# Tuning an antibody against FliT, one side chain at a time

The target is protein FliT from Eubacteriales, possibly a single domain of it: MNWVSLVDALNLTDQQIETIQQLQKNCFEQTGDLRDKLRDLMFDLRQYRLQKDPDQAQIDVKIKQINDLKSQLYEIKMQTREQMQSQLTTEQLAEMAKMRGFGKYGACGFSGFNGAN

The starting binder is an antibody Fv, with heavy-chain and light-chain variable domains: VH: EVQLQESGPSLVKPSQTLSLTCSVTGDSVSSNQWSWIRKFPGNKLEYMGYIRYSGRTDYHPSLKSRISITRDTSKNQYYLQLNSVTTEDTATYYCASFLLEVWGAGTTVTVSS VL: DIVLTQSPATLSVTPGDSVSLSCRASQSILKLLHWYQQKSHESPRLLIKYASKSASGIPSRFSGSGSGTDFTLSINSVETEDFGMYFCQQNLQQPKTFGGGTKLEIK

Computed backbone of the complex, before any changes:
Amino acid sequence: MNWVSLVDALNLTDQQIETIQQLQKNCFEQTGDLRDKLRDLMFDLRQYRLQKDPDQAQIDVKIKQINDLKSQLYEIKMQTREQMQSQLTTEQLAEMAKMRGFGKYGACGFSGFNGAN
Amino acid sequence: EVQLQESGPSLVKPSQTLSLTCSVTGDSVSSNQWSWIRKFPGNKLEYMGYIRYSGRTDYHPSLKSRISITRDTSKNQYYLQLNSVTTEDTATYYCASFLLEVWGAGTTVTVSS
Amino acid sequence: DIVLTQSPATLSVTPGDSVSLSCRASQSILKLLHWYQQKSHESPRLLIKYASKSASGIPSRFSGSGSGTDFTLSINSVETEDFGMYFCQQNLQQPKTFGGGTKLEIK
Repeated sequence: MNWVSLVDALNLTDQQIETIQQLQKNCFEQTGDLRDKLRDLMFDLRQYRLQKDPDQAQIDVKIKQINDLKSQLYEIKMQTREQMQSQLTTEQLAEMAKMRGFGKYGACGFSGFNGAN
Repeated sequence: EVQLQESGPSLVKPSQTLSLTCSVTGDSVSSNQWSWIRKFPGNKLEYMGYIRYSGRTDYHPSLKSRISITRDTSKNQYYLQLNSVTTEDTATYYCASFLLEVWGAGTTVTVSS
Repeated sequence: DIVLTQSPATLSVTPGDSVSLSCRASQSILKLLHWYQQKSHESPRLLIKYASKSASGIPSRFSGSGSGTDFTLSINSVETEDFGMYFCQQNLQQPKTFGGGTKLEIK
């Protein structure tokens, strides 16, 4: 229903806010072009499959490229999530766990919750 | 398996341009983002910059005025160009993948009169 | 720039010893600290990612720990192939920076 910032929901300190912002910026800088490349590779794969006699070798190359890129993105995003959570106290983590229905971190995290009931 | 190999001159005169090539084998140069790193005498490493999938580049601020990183997908290579070199640019130069997981063997460049 | 200070500069050991190599950052880098090994005439090799996660194919005798400003690479029961240079590297803030290295050599 109403937006609640992560800062207010968890009573983040100034140091926690600054650190979380830096982690999200770092993740965003690392993943920007990777996401664009993944989108392009997925489109290319669809195009190769939409042929009467698809070249399986080209398809296999694209699948490998897609999987390698997904793995890189997953590592960067999961490490960002782990580092952000490590900045939280046990009490803050428990409070965050009560926020049922918030989505998983997107590319590089989030900044608040919708307070729906 | 991805392999990287640097090539270029071993000796460059001051004020000239240093030009190095990284040859990529085992994968396409278009399949990653690529970095240049150098190691000075005394084992100090400097991250010089990298080229993104988009072709945009990010450079170390101290080098920004004289560095250029480019690539050629038809030759499966990417390149370092460093203008106006001095003896302080004497180093071993490495190419590496964006996440620094795959490195070349390095090529030593001496800048001397 | 974030400065990484490695100590000791040289560490002389006998195979079978367990050792710890230190990396200290000039400001907090959280856990965005990576460890590399470089043997003579070889390419650098990634050992540890994000302070404590082993890279693919790295022997279990290598482990990393630390957070913030103080980091440690541990080698449990050093083997003869482990001698060489070890570097730490931070990826929190541009420019990316490396430590000055620790040389691990046979006693």

The site is helical and largely polar. The heavy chain sits against target Gln30, Asp33, Leu34 and Lys37, while the light chain spans target Thr19 to Gln30 and a second stretch bearing Glu75, Gln79 and Gln83. Residues are numbered sequentially along each chain, not by an antibody convention.

All structures and binding outcomes here come from computation, and none has been measured. Each candidate makes one substitution in the current lead, which at first is the starting antibody.

## 1. Heavy-chain Leu99Phe

Heavy-chain Leu99, in CDR-H3, only grazes target Gln30 and Gln72. Phenylalanine offers a larger hydrophobic surface.

The substitution is computed to be unfavorable and is dropped. The candidate has no reliable pose, so its contacts are unknown, but a rigid ring may fit this space less easily than leucine.

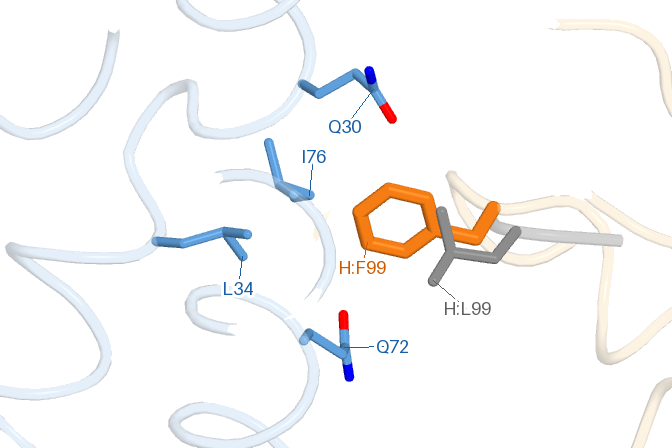
Heavy-chain Leu99Phe beside target Gln30, Leu34, Gln72 and Ile76, with the old side chain gray, the new one orange and target residues blue. In every panel, a dashed line is a polar contact in that particular model; the text follows the consensus of the predictions, so the two can differ.

## 2. Light-chain Tyr50Phe

In CDR-L2, light-chain Tyr50 rests against target Glu75 and Gln79. Phenylalanine keeps the ring and removes the hydroxyl.

Predicted affinity is lower, so tyrosine stays. The model cannot place the candidate with confidence. Since only the hydroxyl differs, that group probably helps the ring sit among polar neighbors.

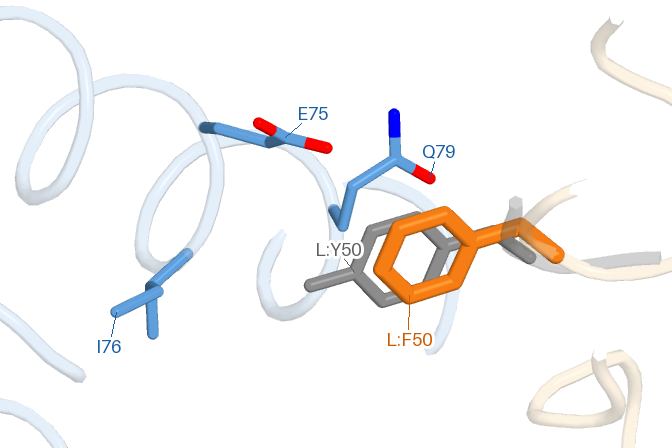
Light-chain Tyr50Phe with target Glu75, Ile76 and Gln79.

## 3. Heavy-chain Phe98Ile

Heavy-chain Phe98 packs against target Gln30 from CDR-H3. Isoleucine is also hydrophobic, but smaller and branched near the backbone.

This candidate is inferior by the score and is set aside. Its binding geometry is uncertain. The broad ring may cover the glutamine, or support its own loop, in a way isoleucine cannot.

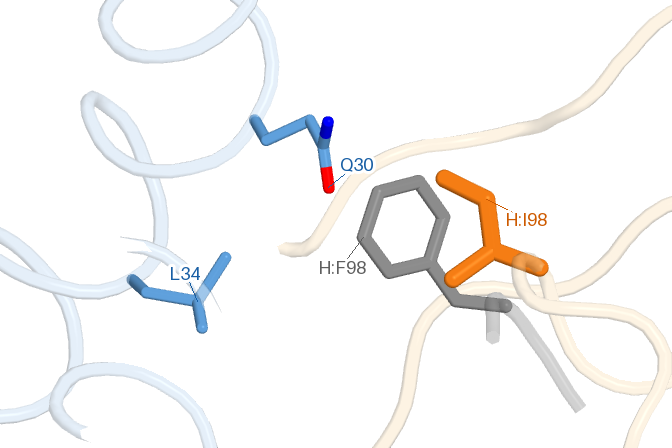
Heavy-chain Phe98Ile near target Gln30 and Leu34.

## 4. Heavy-chain Ser54Gly

Heavy-chain Ser54, in CDR-H2, makes backbone and side-chain hydrogen bonds with target Asp33. Glycine removes the side chain.

The change is computed to be unfavorable, and the current lead stands. No dependable pose emerges. Glycine has no side-chain donor to offer an acidic surface, and it may also loosen the loop.

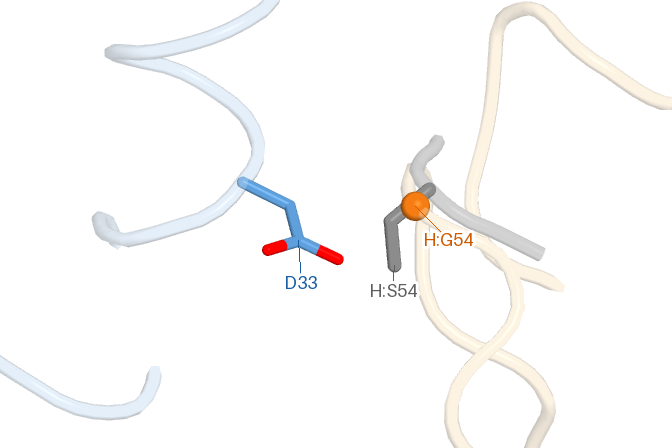
Heavy-chain Ser54Gly next to target Asp33.

## 5. Heavy-chain Ser30Pro

Heavy-chain Ser30 lies in CDR-H1, just brushing target Lys37. Proline restricts the backbone and removes its amide hydrogen.

The candidate has lower predicted affinity and is not kept. Its placement is unresolved, and so faint a contact hardly explains the result. Proline may distort the loop.

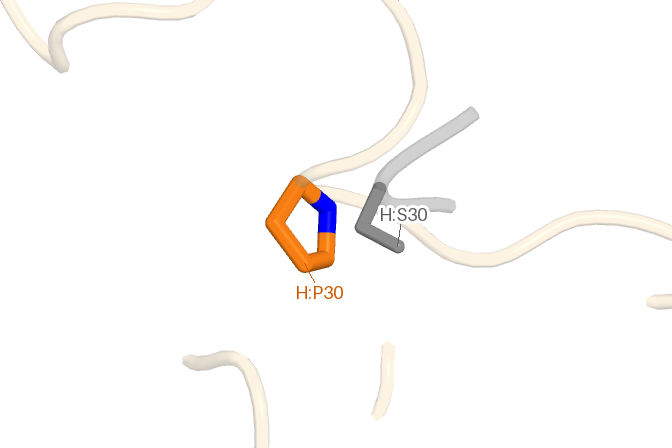
Heavy-chain Ser30Pro, with no target residue close enough to be drawn.

## 6. Light-chain Tyr50Val

Valine puts a short, branched group in place of light-chain Tyr50, whose ring lies against target Glu75 and Gln79.

By the score, valine is inferior, and it is discarded. There is no trustworthy complex to inspect, but valine probably lacks both the reach and the polar tip that suit tyrosine here.

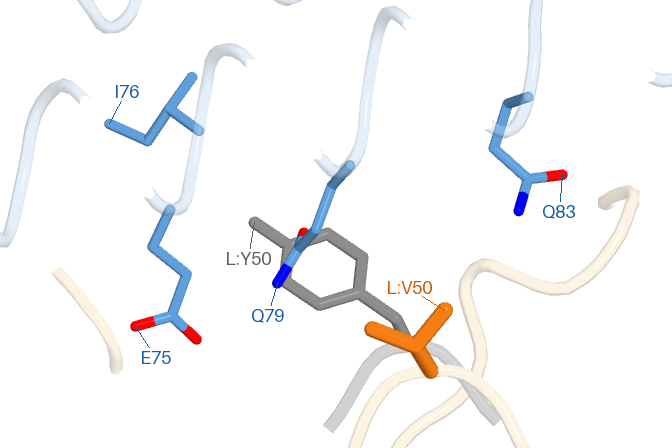
Light-chain Tyr50Val with target Glu75, Ile76, Gln79 and Gln83.

## 7. Light-chain Leu92Phe

Light-chain Leu92, in CDR-L3, packs against target Gln22 and makes a backbone hydrogen bond with target Asn26. Phenylalanine is larger and flatter.

Predicted affinity is higher, and this candidate becomes the current lead. Phe92 keeps both contacts and adds a backbone hydrogen bond with target Gln22. Elsewhere, light-chain Leu32 stops packing on target Gln83, and light-chain Asn91 loses its hydrogen bond to target Gln30. The ring seems to seat its loop against the helix well enough to outweigh those losses.

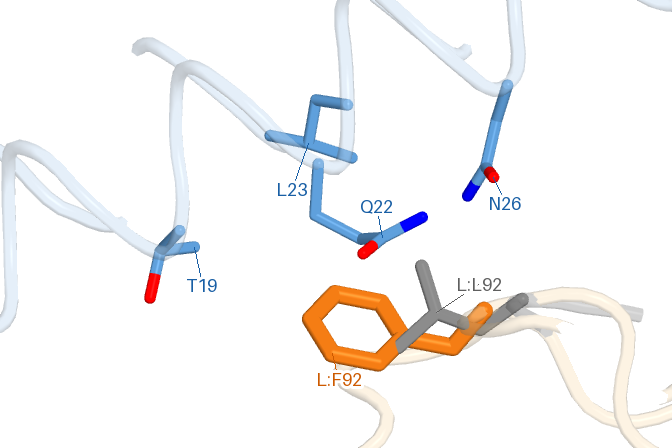
Light-chain Leu92Phe among target Thr19, Gln22, Leu23 and Asn26.

## 8. Heavy-chain Tyr50Arg

The heavy chain has its own Tyr50, in CDR-H2, which makes only glancing contact with target Glu29. Arginine brings a positive charge near that acid.

The substitution is computed to be strongly unfavorable and is rejected. Without a credible pose, there is no evidence of a salt bridge. The tyrosine may matter mainly for packing within the antibody, a role arginine would fill poorly.

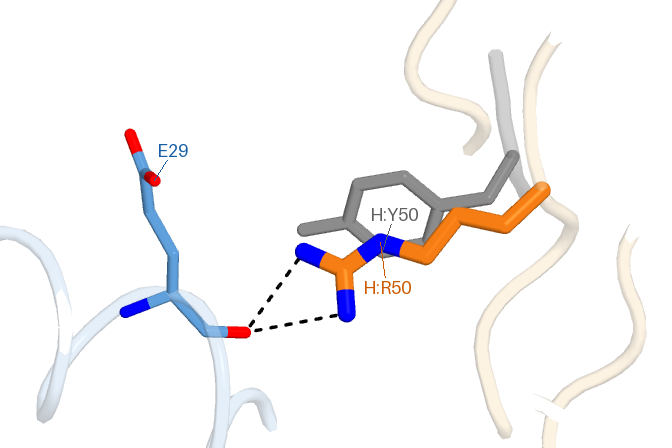
Heavy-chain Tyr50Arg near target Glu29.

## 9. Light-chain Leu30Ser

In the current lead, light-chain Leu30 of CDR-L1 nestles among target Thr19, Leu23, Gln83 and Gln87. Serine is small and polar.

Predicted affinity is lower, and leucine remains. The model settles on no firm arrangement. Serine likely leaves a gap where leucine bridges two helical stretches and covers the hydrophobic target Leu23.

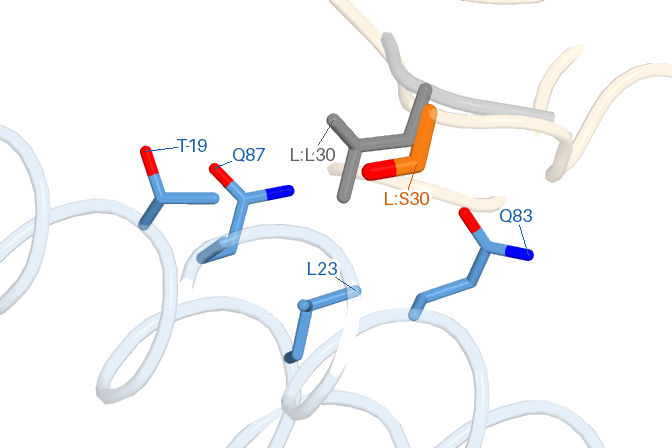
Light-chain Leu30Ser with target Thr19, Leu23, Gln83 and Gln87.

## 10. Heavy-chain Phe98His

Heavy-chain Phe98 still leans on target Gln30. Histidine retains an aromatic ring, though a smaller, polar one.

The candidate is far inferior by the score and goes no further. Its pose is unreliable. Taken with the isoleucine result, this suggests that the position prefers a ring that is both large and nonpolar.

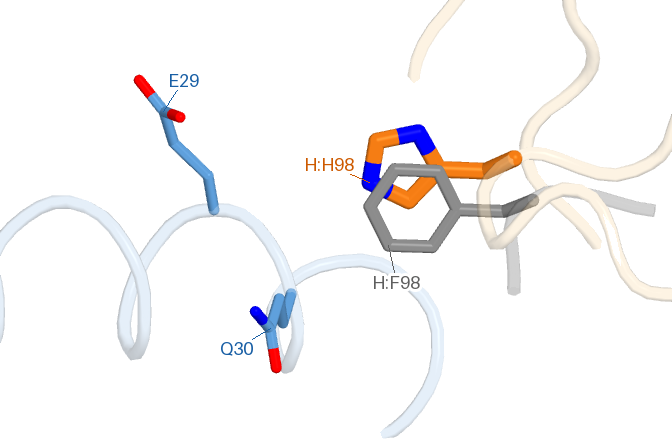
Heavy-chain Phe98His beside target Glu29 and Gln30.

## 11. Light-chain Tyr50Phe, with light-chain Phe92 present

Light-chain Tyr50 continues to pack against target Glu75 and Gln79. Its hydroxyl is removed again, now in the lead carrying light-chain Phe92.

This time the substitution is computed to be strongly unfavorable, and tyrosine is retained. The complex again cannot be modelled confidently. The same direction in two backgrounds strengthens the inference that the hydroxyl matters.

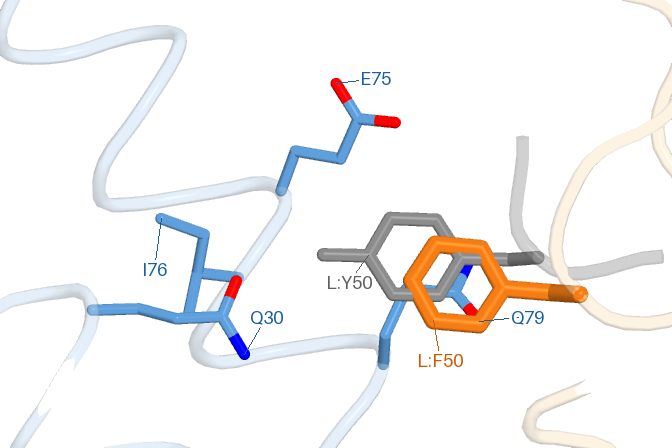
Light-chain Tyr50Phe with target Gln30, Glu75, Ile76 and Gln79.

## 12. Light-chain Lys53Arg

Light-chain Lys53, in CDR-L2, now sits at the edge of contact with target Glu75. Arginine keeps the charge and spreads it over a broader group.

Predicted affinity is essentially unchanged, so the current lead keeps lysine. Arg53 packs against target Glu75 and forms a salt bridge with it. The cost of shedding water and fixing a flexible side chain may cancel what that pair provides.

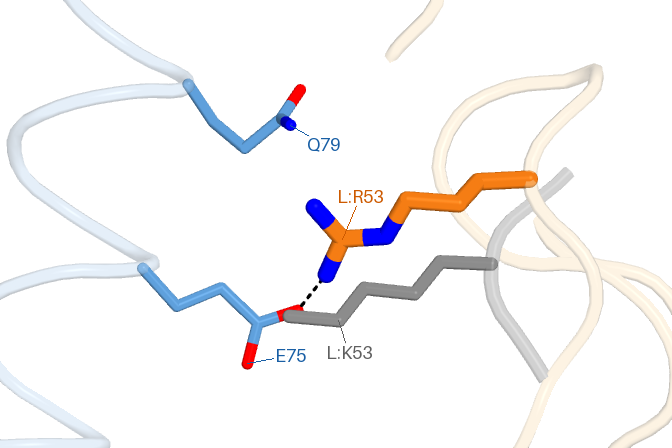
Light-chain Lys53Arg near target Glu75 and Gln79.

## 13. Light-chain Lys31Leu

Light-chain Lys31, in CDR-L1, lies along target Gln83 and makes a backbone hydrogen bond with it. Leucine is shorter, branched and uncharged.

Predicted affinity is much lower, and the substitution is abandoned. No convincing pose is found. Leucine could in principle keep a backbone bond, so the loss probably involves lysine's slender shape or its charge.

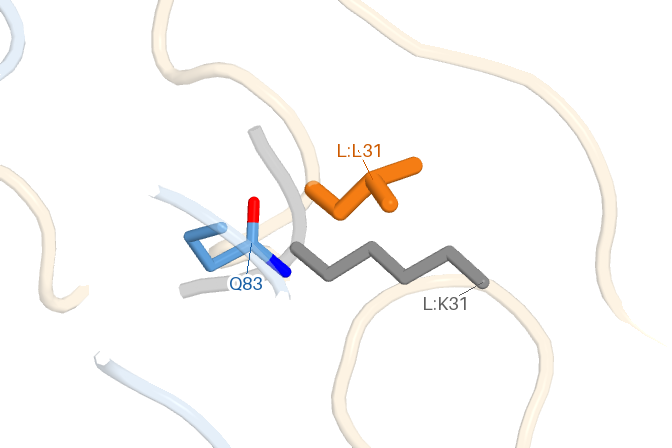
Light-chain Lys31Leu next to target Gln83.

## 14. Light-chain Leu32Asn

Light-chain Leu32, also in CDR-L1, has only marginal contact with target Leu23 and Asn26. Asparagine is similar in size but ends in a polar amide.

The candidate is superior by the score and takes over as the current lead. Asn32 hydrogen bonds to target Gln83, and light-chain Phe92 gains packing against target Leu23. Pairing two amides appears to use this position better than a loosely placed hydrophobic group does.

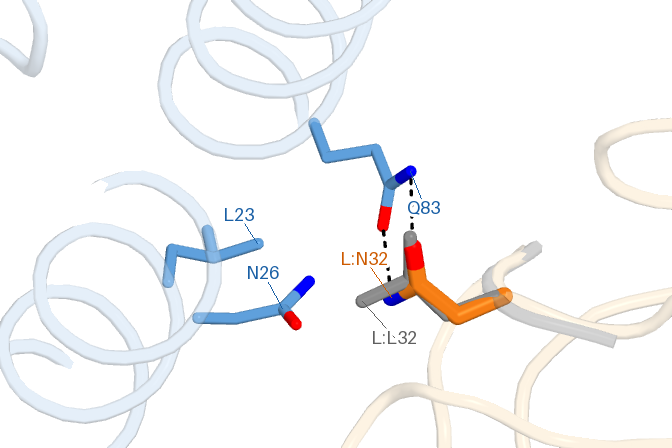
Light-chain Leu32Asn with target Leu23, Asn26 and Gln83.

## 15. Light-chain Tyr50Glu

Glutamate replaces light-chain Tyr50, putting a flexible acid where the ring meets target Glu75 and Gln79.

The change is computed to be strongly unfavorable, leaving the lead as it is. The candidate has no secure pose of its own. It gives up the ring and probably repels target Glu75. With the phenylalanine and valine results, this points to a need for both ring and hydroxyl.

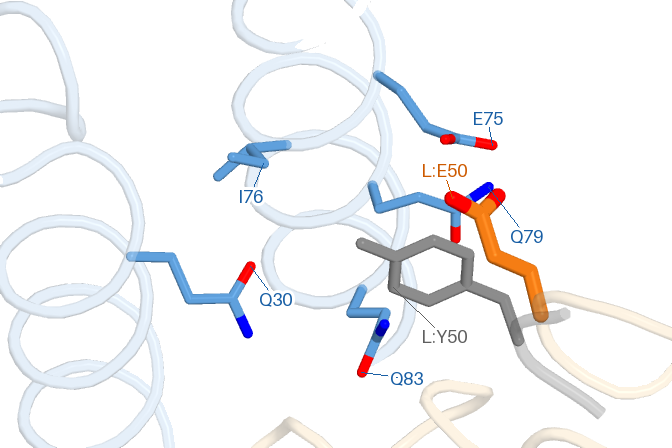
Light-chain Tyr50Glu laid onto the earlier design's pose, with target Gln30, Glu75, Ile76, Gln79 and Gln83.

## 16. Heavy-chain Ser54Arg

Heavy-chain Ser54 still holds target Asp33 through backbone and side-chain hydrogen bonds. Arginine is much longer and positively charged.

Predicted affinity is higher, making this the current lead. Arg54 keeps the backbone bond, packs against target Asp33 and Asp36, and forms a salt bridge with Asp36. Neighboring heavy-chain Tyr53 gains a hydrogen bond to target Asp40. These aspartates line one helical face, and arginine likely suits them in both reach and charge, whereas glycine offers neither.

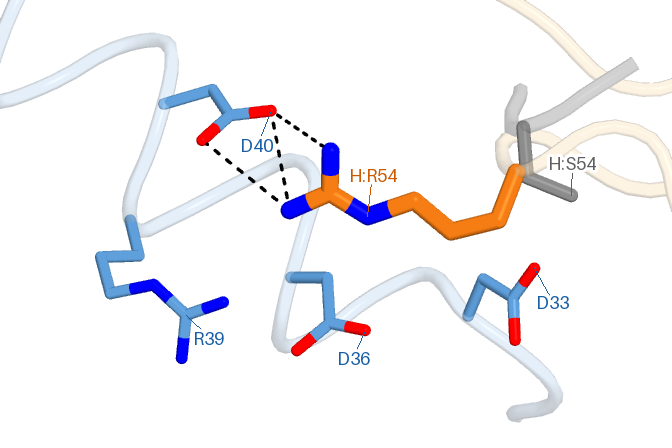
Heavy-chain Ser54Arg with target Asp33, Asp36, Arg39 and Asp40.

## 17. Heavy-chain Gln33Gly

Heavy-chain Gln33, in CDR-H1, presses against target Leu34. Glycine takes that side chain away entirely.

The substitution is computed to be favorable and joins the lead. Gly33 itself only skims target Asp33, but contacts shift around it. Heavy-chain Tyr53 gains a backbone hydrogen bond with target Asp33, heavy-chain Leu99 packs on target Gln30, and light-chain Lys53 packs on target Glu75.

Meanwhile, heavy-chain Arg54 loses its backbone bond and packing with target Asp33, and heavy-chain Phe98 no longer packs on target Gln30. Removing bulk may let the antibody settle into a better overall fit.

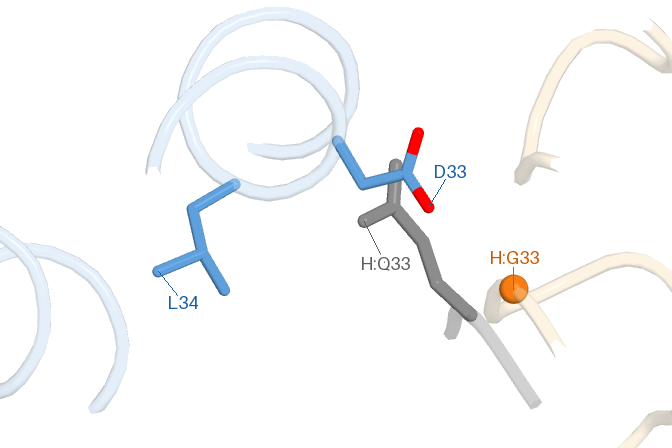
Heavy-chain Gln33Gly near target Asp33 and Leu34.

## The resulting design

The best design carries light-chain Leu92Phe and Leu32Asn with heavy-chain Ser54Arg and Gln33Gly. It is far superior to the start by the score, and its interface is predicted with confidence.

Its sequences are: VH: EVQLQESGPSLVKPSQTLSLTCSVTGDSVSSNGWSWIRKFPGNKLEYMGYIRYRGRTDYHPSLKSRISITRDTSKNQYYLQLNSVTTEDTATYYCASFLLEVWGAGTTVTVSS VL: DIVLTQSPATLSVTPGDSVSLSCRASQSILKNLHWYQQKSHESPRLLIKYASKSASGIPSRFSGSGSGTDFTLSINSVETEDFGMYFCQQNFQQPKTFGGGTKLEIK

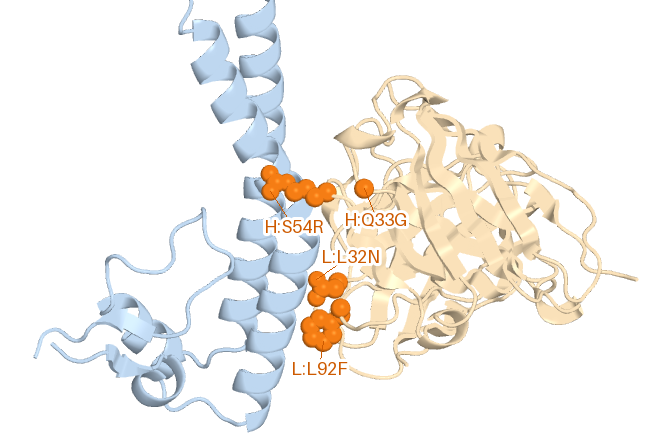
The whole final complex, with the target pale blue, the binder pale orange and side chains that differ from the start as orange spheres.

## What this target wants from a binder

Along the target's acidic helical face, the predictions favor positive charges and hydrogen-bond donors. Heavy-chain Arg52 forms a salt bridge with target Asp33, and heavy-chain Arg54 pairs with target Asp36 and Asp40, despite the like charge of target Arg39 nearby. Between them, heavy-chain Tyr53 lies along the helix and hydrogen bonds to target Asp40. Glycine at heavy-chain position 33 seems to leave useful room.

Around target Leu23, they favor substantial hydrophobic side chains, supplied by light-chain Leu30 and Phe92. Neighboring amides take polar partners: light-chain Asn32 and the Lys31 backbone bond with target Gln83, and the CDR-L3 backbone with target Gln22 and Asn26. Light-chain Tyr50 uses its hydroxyl on target Gln30 and its ring on target Gln79, while light-chain Lys49 and Lys53 pair with target Glu75.

The predictions disfavor every tested replacement of light-chain Tyr50, along with serine at light-chain position 30 and leucine at 31. In the heavy chain, they argue against proline at 30, arginine at 50, glycine at 54 and phenylalanine at 99. They also favor heavy-chain Phe98 over isoleucine or histidine, although those comparisons precede the loss of its packing on target Gln30. Across the site, overall fit appears to matter more than any one contact: an added salt bridge can leave predicted affinity unchanged, and removing a side chain can raise it.